# Reshaping a minibinder for a QdtA cupin protein

The target is the sugar 3,4-ketoisomerase QdtA cupin domain-containing protein from Bacteria candidate phyla.

Target sequence: MEWHAHRFHEDARRRGFYDIIPGLPGEMNFSHMPTGVICGLHMHKQHTDYFSVAKGSILMRLIYEDGHPEEKFVVSEYTRQTIIIPPGVWHGYKALEPTVLIFYINQKFDITDELRRSTQPEDWTMEIK

Starting minibinder: MKEIILTAKELAKYLRADGLMPKKIETSQEFEEAVEEVFKKLGMKSEDELLEYADKKRKKEFQ

All structures and outcomes here are computed predictions, and none has been checked by experiment.

## 1. E36I

E36I, in the binder's second helix, ranks worse than the starting design, which remains the incumbent. The glutamate rests against the target's H9 and D11 and forms a salt bridge with its R13. Isoleucine removes a possible repulsion from D11, but it cannot pair with R13, and the variant has no reliable modelled placement. This polar patch may be a poor home for a branched hydrocarbon.

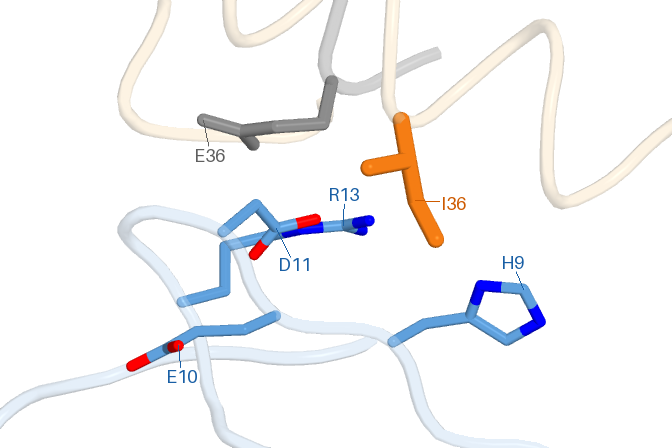
E36I, with the old side chain in gray, the new one in orange, and target residues H9, E10, D11 and R13 in blue. Each close-up shows one of several predicted models, with close polar atoms joined by dashes; the description keeps to bonds found in a majority of the models.

## 2. I4F + I5L

With I4F + I5L, the modelled interaction gets much weaker. In the incumbent, loop residue I4 hydrogen-bonds through its backbone to target S118, while strand residue I5 leans on target W90 and R117. The variant finds no convincing pose. Isoleucine favors an extended backbone, so losing both may unsettle this stretch, though neither swap can be blamed alone.

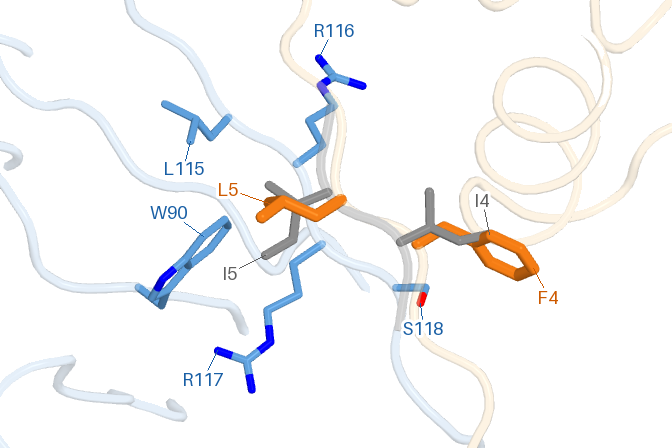
I4F + I5L beside target W90, L115, R116, R117 and S118.

## 3. T27V + D48S

T27V + D48S comes out far behind in the prediction. Binder T27, in a loop, touches target R7, and D48, in the third helix, hydrogen-bonds to target T119, including its backbone. Valine lacks threonine's hydroxyl, and serine has less reach than aspartate and no charge. Either loss could matter, but the new pose is too uncertain to tell.

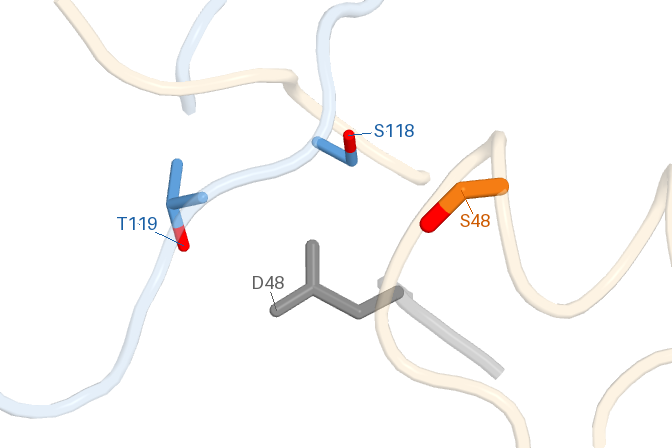
D48S laid onto the incumbent's pose, near target S118 and T119.

## 4. E36R

E36R is predicted to be damaging, and the binder no longer docks with confidence. Arginine could in principle pair with target D11, but it replaces the salt bridge to target R13 with a meeting of positive charges. That cost seems to outweigh any benefit.

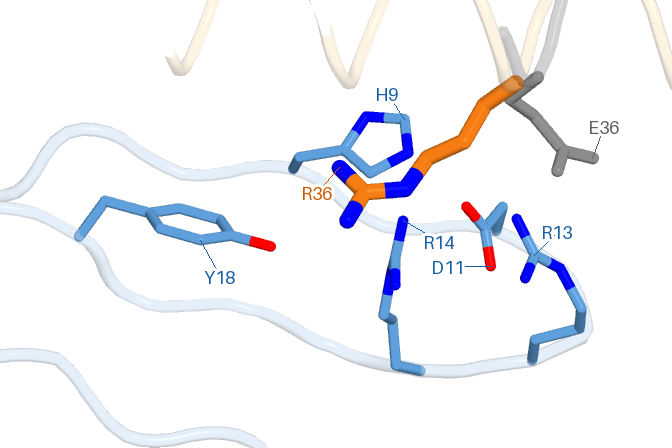
E36R laid onto the incumbent's pose, among target H9, D11, R13, R14 and Y18.

## 5. K9R + F31L

K9R + F31L is predicted to be tolerated, ranking about level, so the incumbent stays. In the binder's first helix, R9 keeps the contact with target T112 but gives up lysine's packing and backbone hydrogen bond with I111. In the second helix, F31 reaches target F109, I111 and R116, whereas L31 reaches only F109. The lost contacts appear dispensable here.

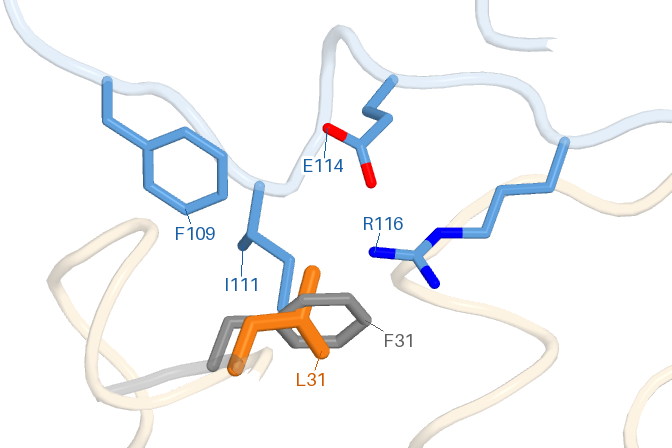
F31L with target F109, I111, E114 and R116.

## 6. Q29K

Predicted affinity is lower with Q29K. The glutamine, early in the second helix, lies against target R7 and Y18 and hydrogen-bonds to the backbone of target F8. The lysine variant yields no dependable pose, plausibly because it puts a positive charge beside R7.

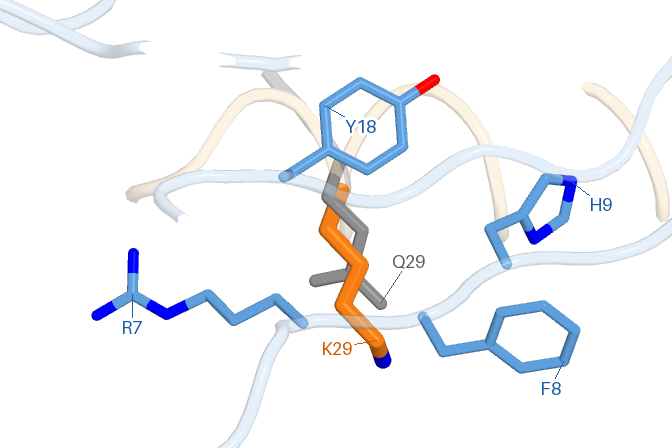
Q29K near target R7, F8, H9 and Y18.

## 7. K9V + E36K

K9V + E36K ranks worse, and its placement is uncertain. Valine, a poor helix former, replaces a lysine that contacts target I111 and T112, while K36 reverses the charge facing target R13. The result fits the earlier losses at position 36, although K9V may contribute.

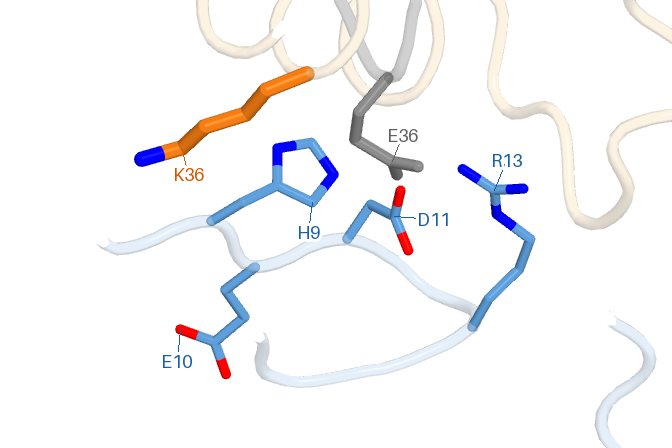
E36K alongside target H9, E10, D11 and R13.

## 8. E3F + S28P

The modelled interaction gets weaker with E3F + S28P. Binder E3, in the opening loop, forms a salt bridge with target R117. S28, in the second helix, hydrogen-bonds to target E27 and touches F109. Phenylalanine has no charge and proline cannot donate a hydrogen bond, so both polar links are probably lost, though there is no trustworthy pose to inspect.

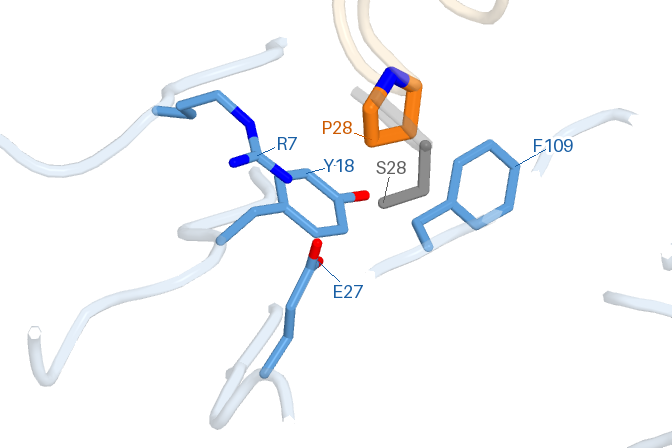
S28P among target R7, Y18, E27 and F109.

## 9. Q29E + E32D

Q29E + E32D comes out ahead in the prediction and becomes the incumbent. Both swaps sit in the second helix. E29 loses the hydrogen bond to target F8, but stays against R7 and Y18, reaches H9 and gains a salt bridge with R7. The shorter D32 retains salt bridges to target R14 and R116 without crowding the negative charge of target E114.

Better charge matching is the likely explanation, though the credit cannot be divided. The gain comes despite losses elsewhere: binder S28, F31 and E36 let go of target E27, F109 and H9, respectively.

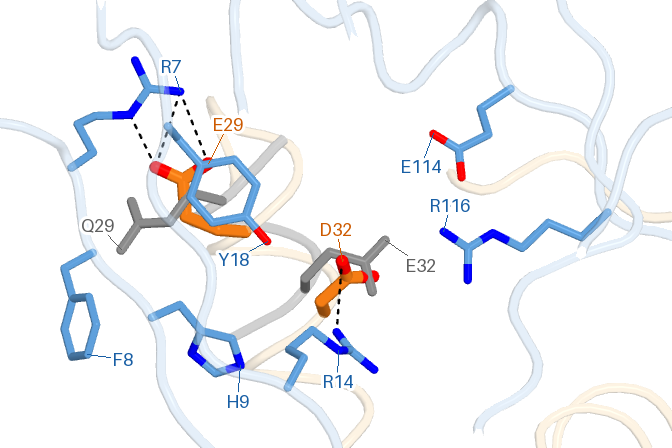
Q29E + E32D with target R7, F8, H9, R14, Y18, E114 and R116.

## 10. E3W

E3W ranks worse than the new incumbent. Tryptophan lies against target R117, but the salt bridge is gone, and a new contact between binder D48 and target S118 does not compensate. Charge seems to be worth more than bulk at this loop position.

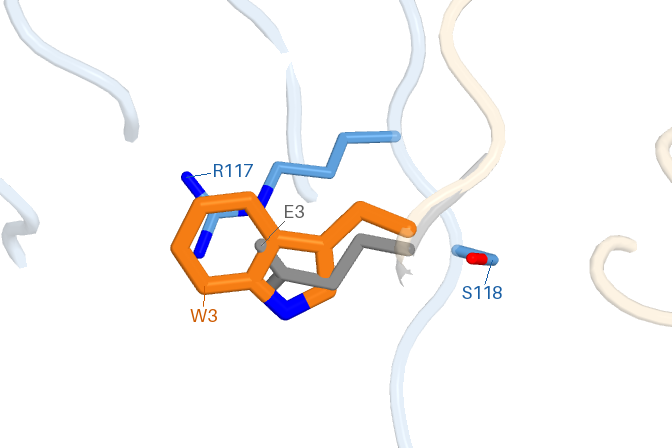
E3W next to target R117 and S118.

## 11. L6F

Predicted affinity is higher with L6F, and the swap is carried forward. Before and after, this strand residue makes the same backbone hydrogen bond with target R116, so the contacts do not explain the gain. Phenylalanine might help steady the binder's own strand.

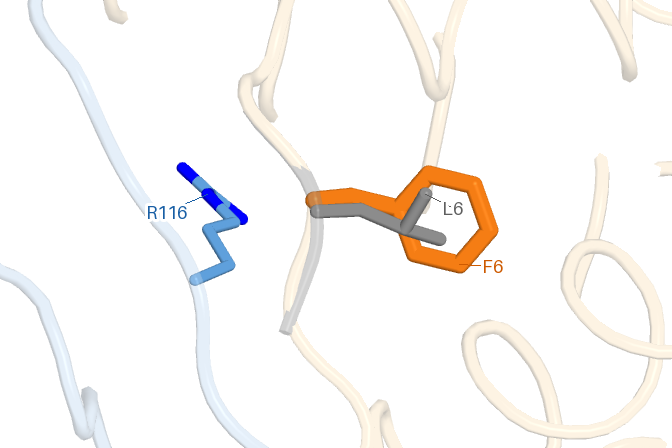
L6F beside target R116.

## 12. I5Y

I5Y comes out behind in the prediction. Tyrosine meets target W90 and R117 just as isoleucine does, but binder L51 loses contact with target R116. The larger ring may disturb the fit of the third helix.

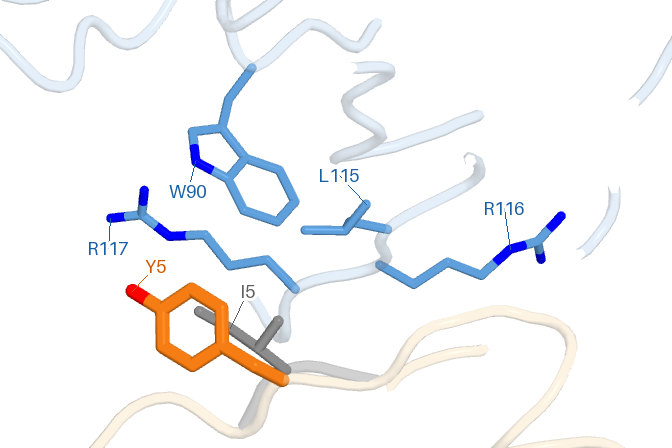
I5Y with target W90, L115, R116 and R117.

## 13. A8W + F31L

With A8W + F31L, the modelled interaction gets much stronger, and both swaps join the incumbent. W8, in the first helix, keeps alanine's contacts with target I111 and E114, including the backbone hydrogen bond to E114, while offering far more surface. Binder F31 touches only target R116 at this stage, whereas L31 settles against the hydrophobic F109 and I111.

Elsewhere, binder S28 regains its hydrogen bond to target E27 and meets Y18, binder I4 nestles against target S118, and binder K9 releases target I111 and T112. Since F31L brings no gain alongside K9R, tryptophan is a tempting explanation. The backgrounds differ, however, and the two swaps may work together around target I111.

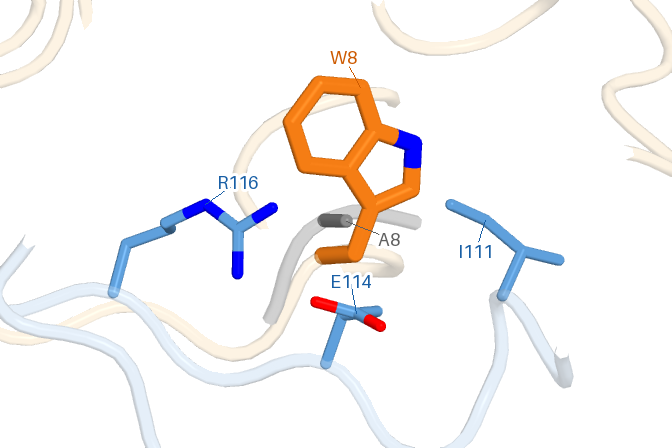
A8W near target I111, E114 and R116.

## 14. T27S

T27S leaves the ranking about unchanged and is not kept. Threonine sits against target R7, while serine only grazes R7 and F109. The packing supplied by the methyl group in this loop apparently matters little.

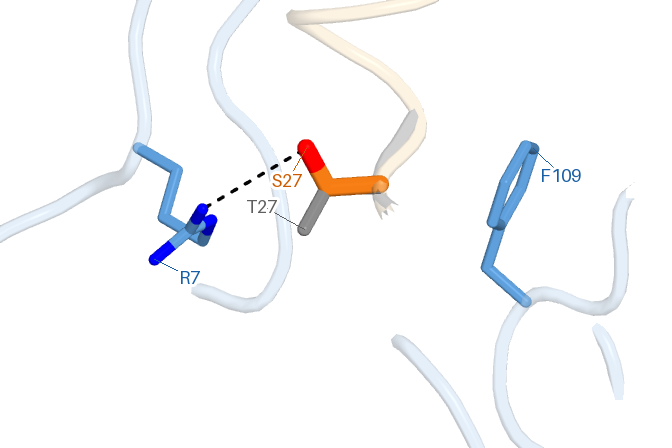
T27S with target R7 and F109.

## 15. D48A

D48A is predicted to be damaging. Alanine loses the hydrogen bonds to target T119 and hardly reaches it. Binder I4 also loses its packing against target S118, and binder D32 and V35 lose contacts with target R13. The aspartate probably anchors the third helix, which could also account for part of the loss in variant 3.

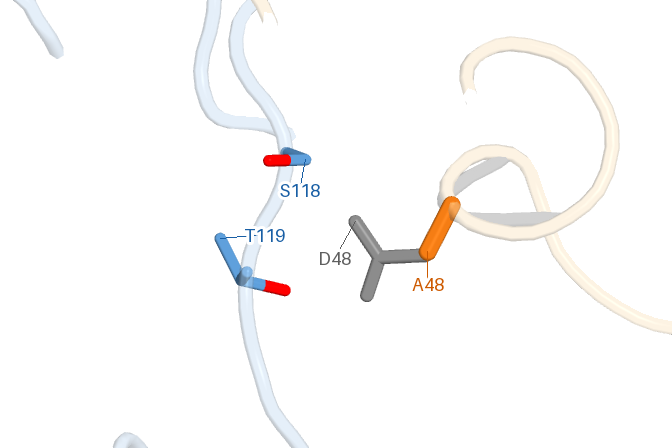
D48A beside target S118 and T119.

## 16. I5W + L51M

I5W + L51M ranks worse. In the third helix, methionine preserves leucine's contacts with target R116, R117 and S118, but W5 keeps only R117 and loses W90. Binder I4, T7 and E47 also lose packing against target S118, L115 and R116, respectively. As with I5Y, a large ring may fit poorly, though L51M could share the blame.

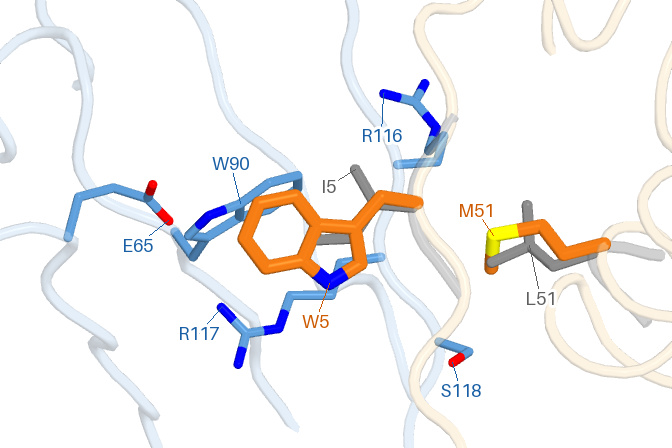
I5W + L51M among target E65, W90, R116, R117 and S118.

## 17. I25M + E29W

Predicted affinity drops with I25M + E29W. Loop position 25 touches target I111 either way. W29 stays against target R7 and Y18 and adds D19, but forfeits the R7 salt bridge. Binder T27, L31 and D32 also lose contacts with target R7, F109 and R13, respectively. The missing charge is a plausible cause, although neither swap is tested alone.

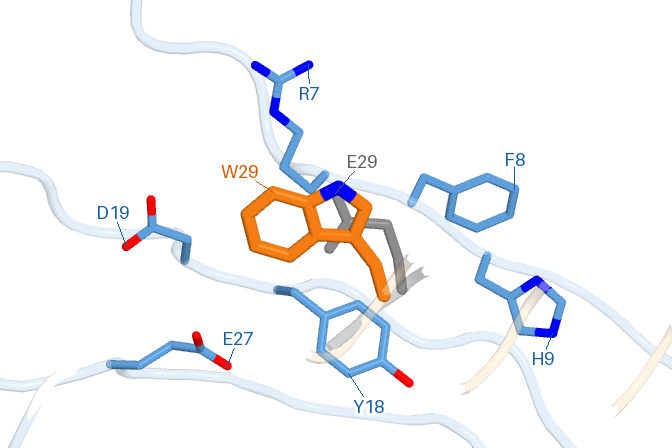
E29W with target R7, F8, H9, Y18, D19 and E27.

## 18. E26L

E26L comes out far behind in the prediction, with no credible docked arrangement. This loop glutamate only brushes target F109, so direct contacts do not explain the loss. It may support the loop's shape or a broader attraction to this arginine-rich surface.

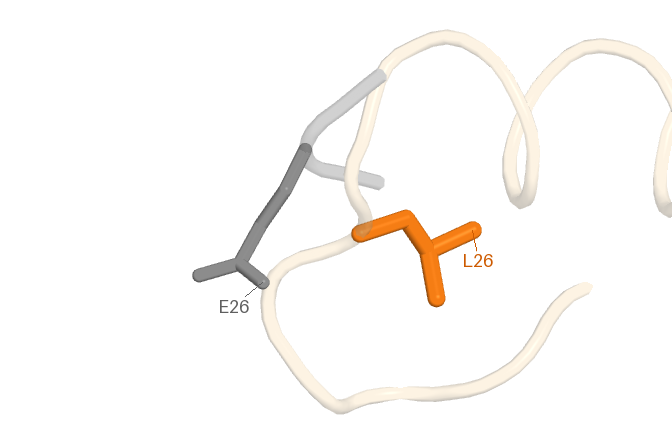
E26L laid onto the incumbent's pose, with no target residue close enough to draw.

## The resulting design

The best design is variant 13, which carries L6F + A8W + Q29E + F31L + E32D. It ranks far better than the start and has a confidently predicted interface.

Final minibinder: MKEIIFTWKELAKYLRADGLMPKKIETSEELDEAVEEVFKKLGMKSEDELLEYADKKRKKEFQ

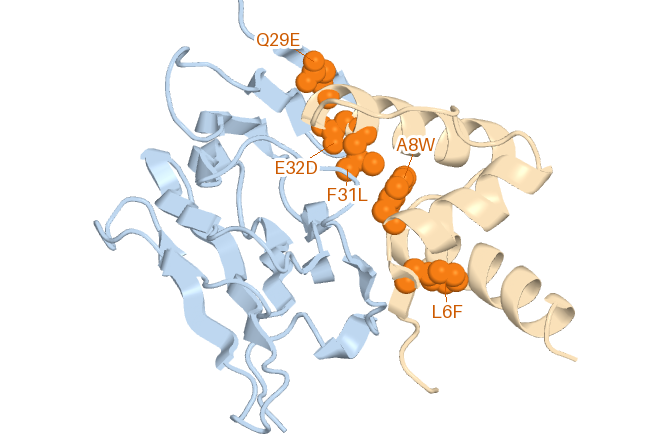
The final complex, with the target in pale blue, the binder in pale orange, and side chains that differ from the start as orange spheres.

## What this target wants from a binder

The predictions favor acidic side chains facing the target's arginines. In the final model, binder E3 pairs with target R117, E29 with R7, D32 with R14, and E47, which is never varied, with R116. Hydrogen bonds link binder S28 to target E27, E36 to H9, and D48 to T119. Glutamate is also preferred over leucine at binder position 26, despite its minimal contact.

They also favor backbone pairing, with binder positions 4, 6 and 8 running along target S118, R116 and E114. Around that stretch, the preferred side chains are hydrophobic: isoleucine at 5 against target W90, phenylalanine at 6, and tryptophan at 8 together with leucine at 31 around target I111.

The models argue against positive charge at binder positions 29 and 36, large aromatic rings at 5, and nonpolar replacements for the acids at 3, 26, 36 and 48.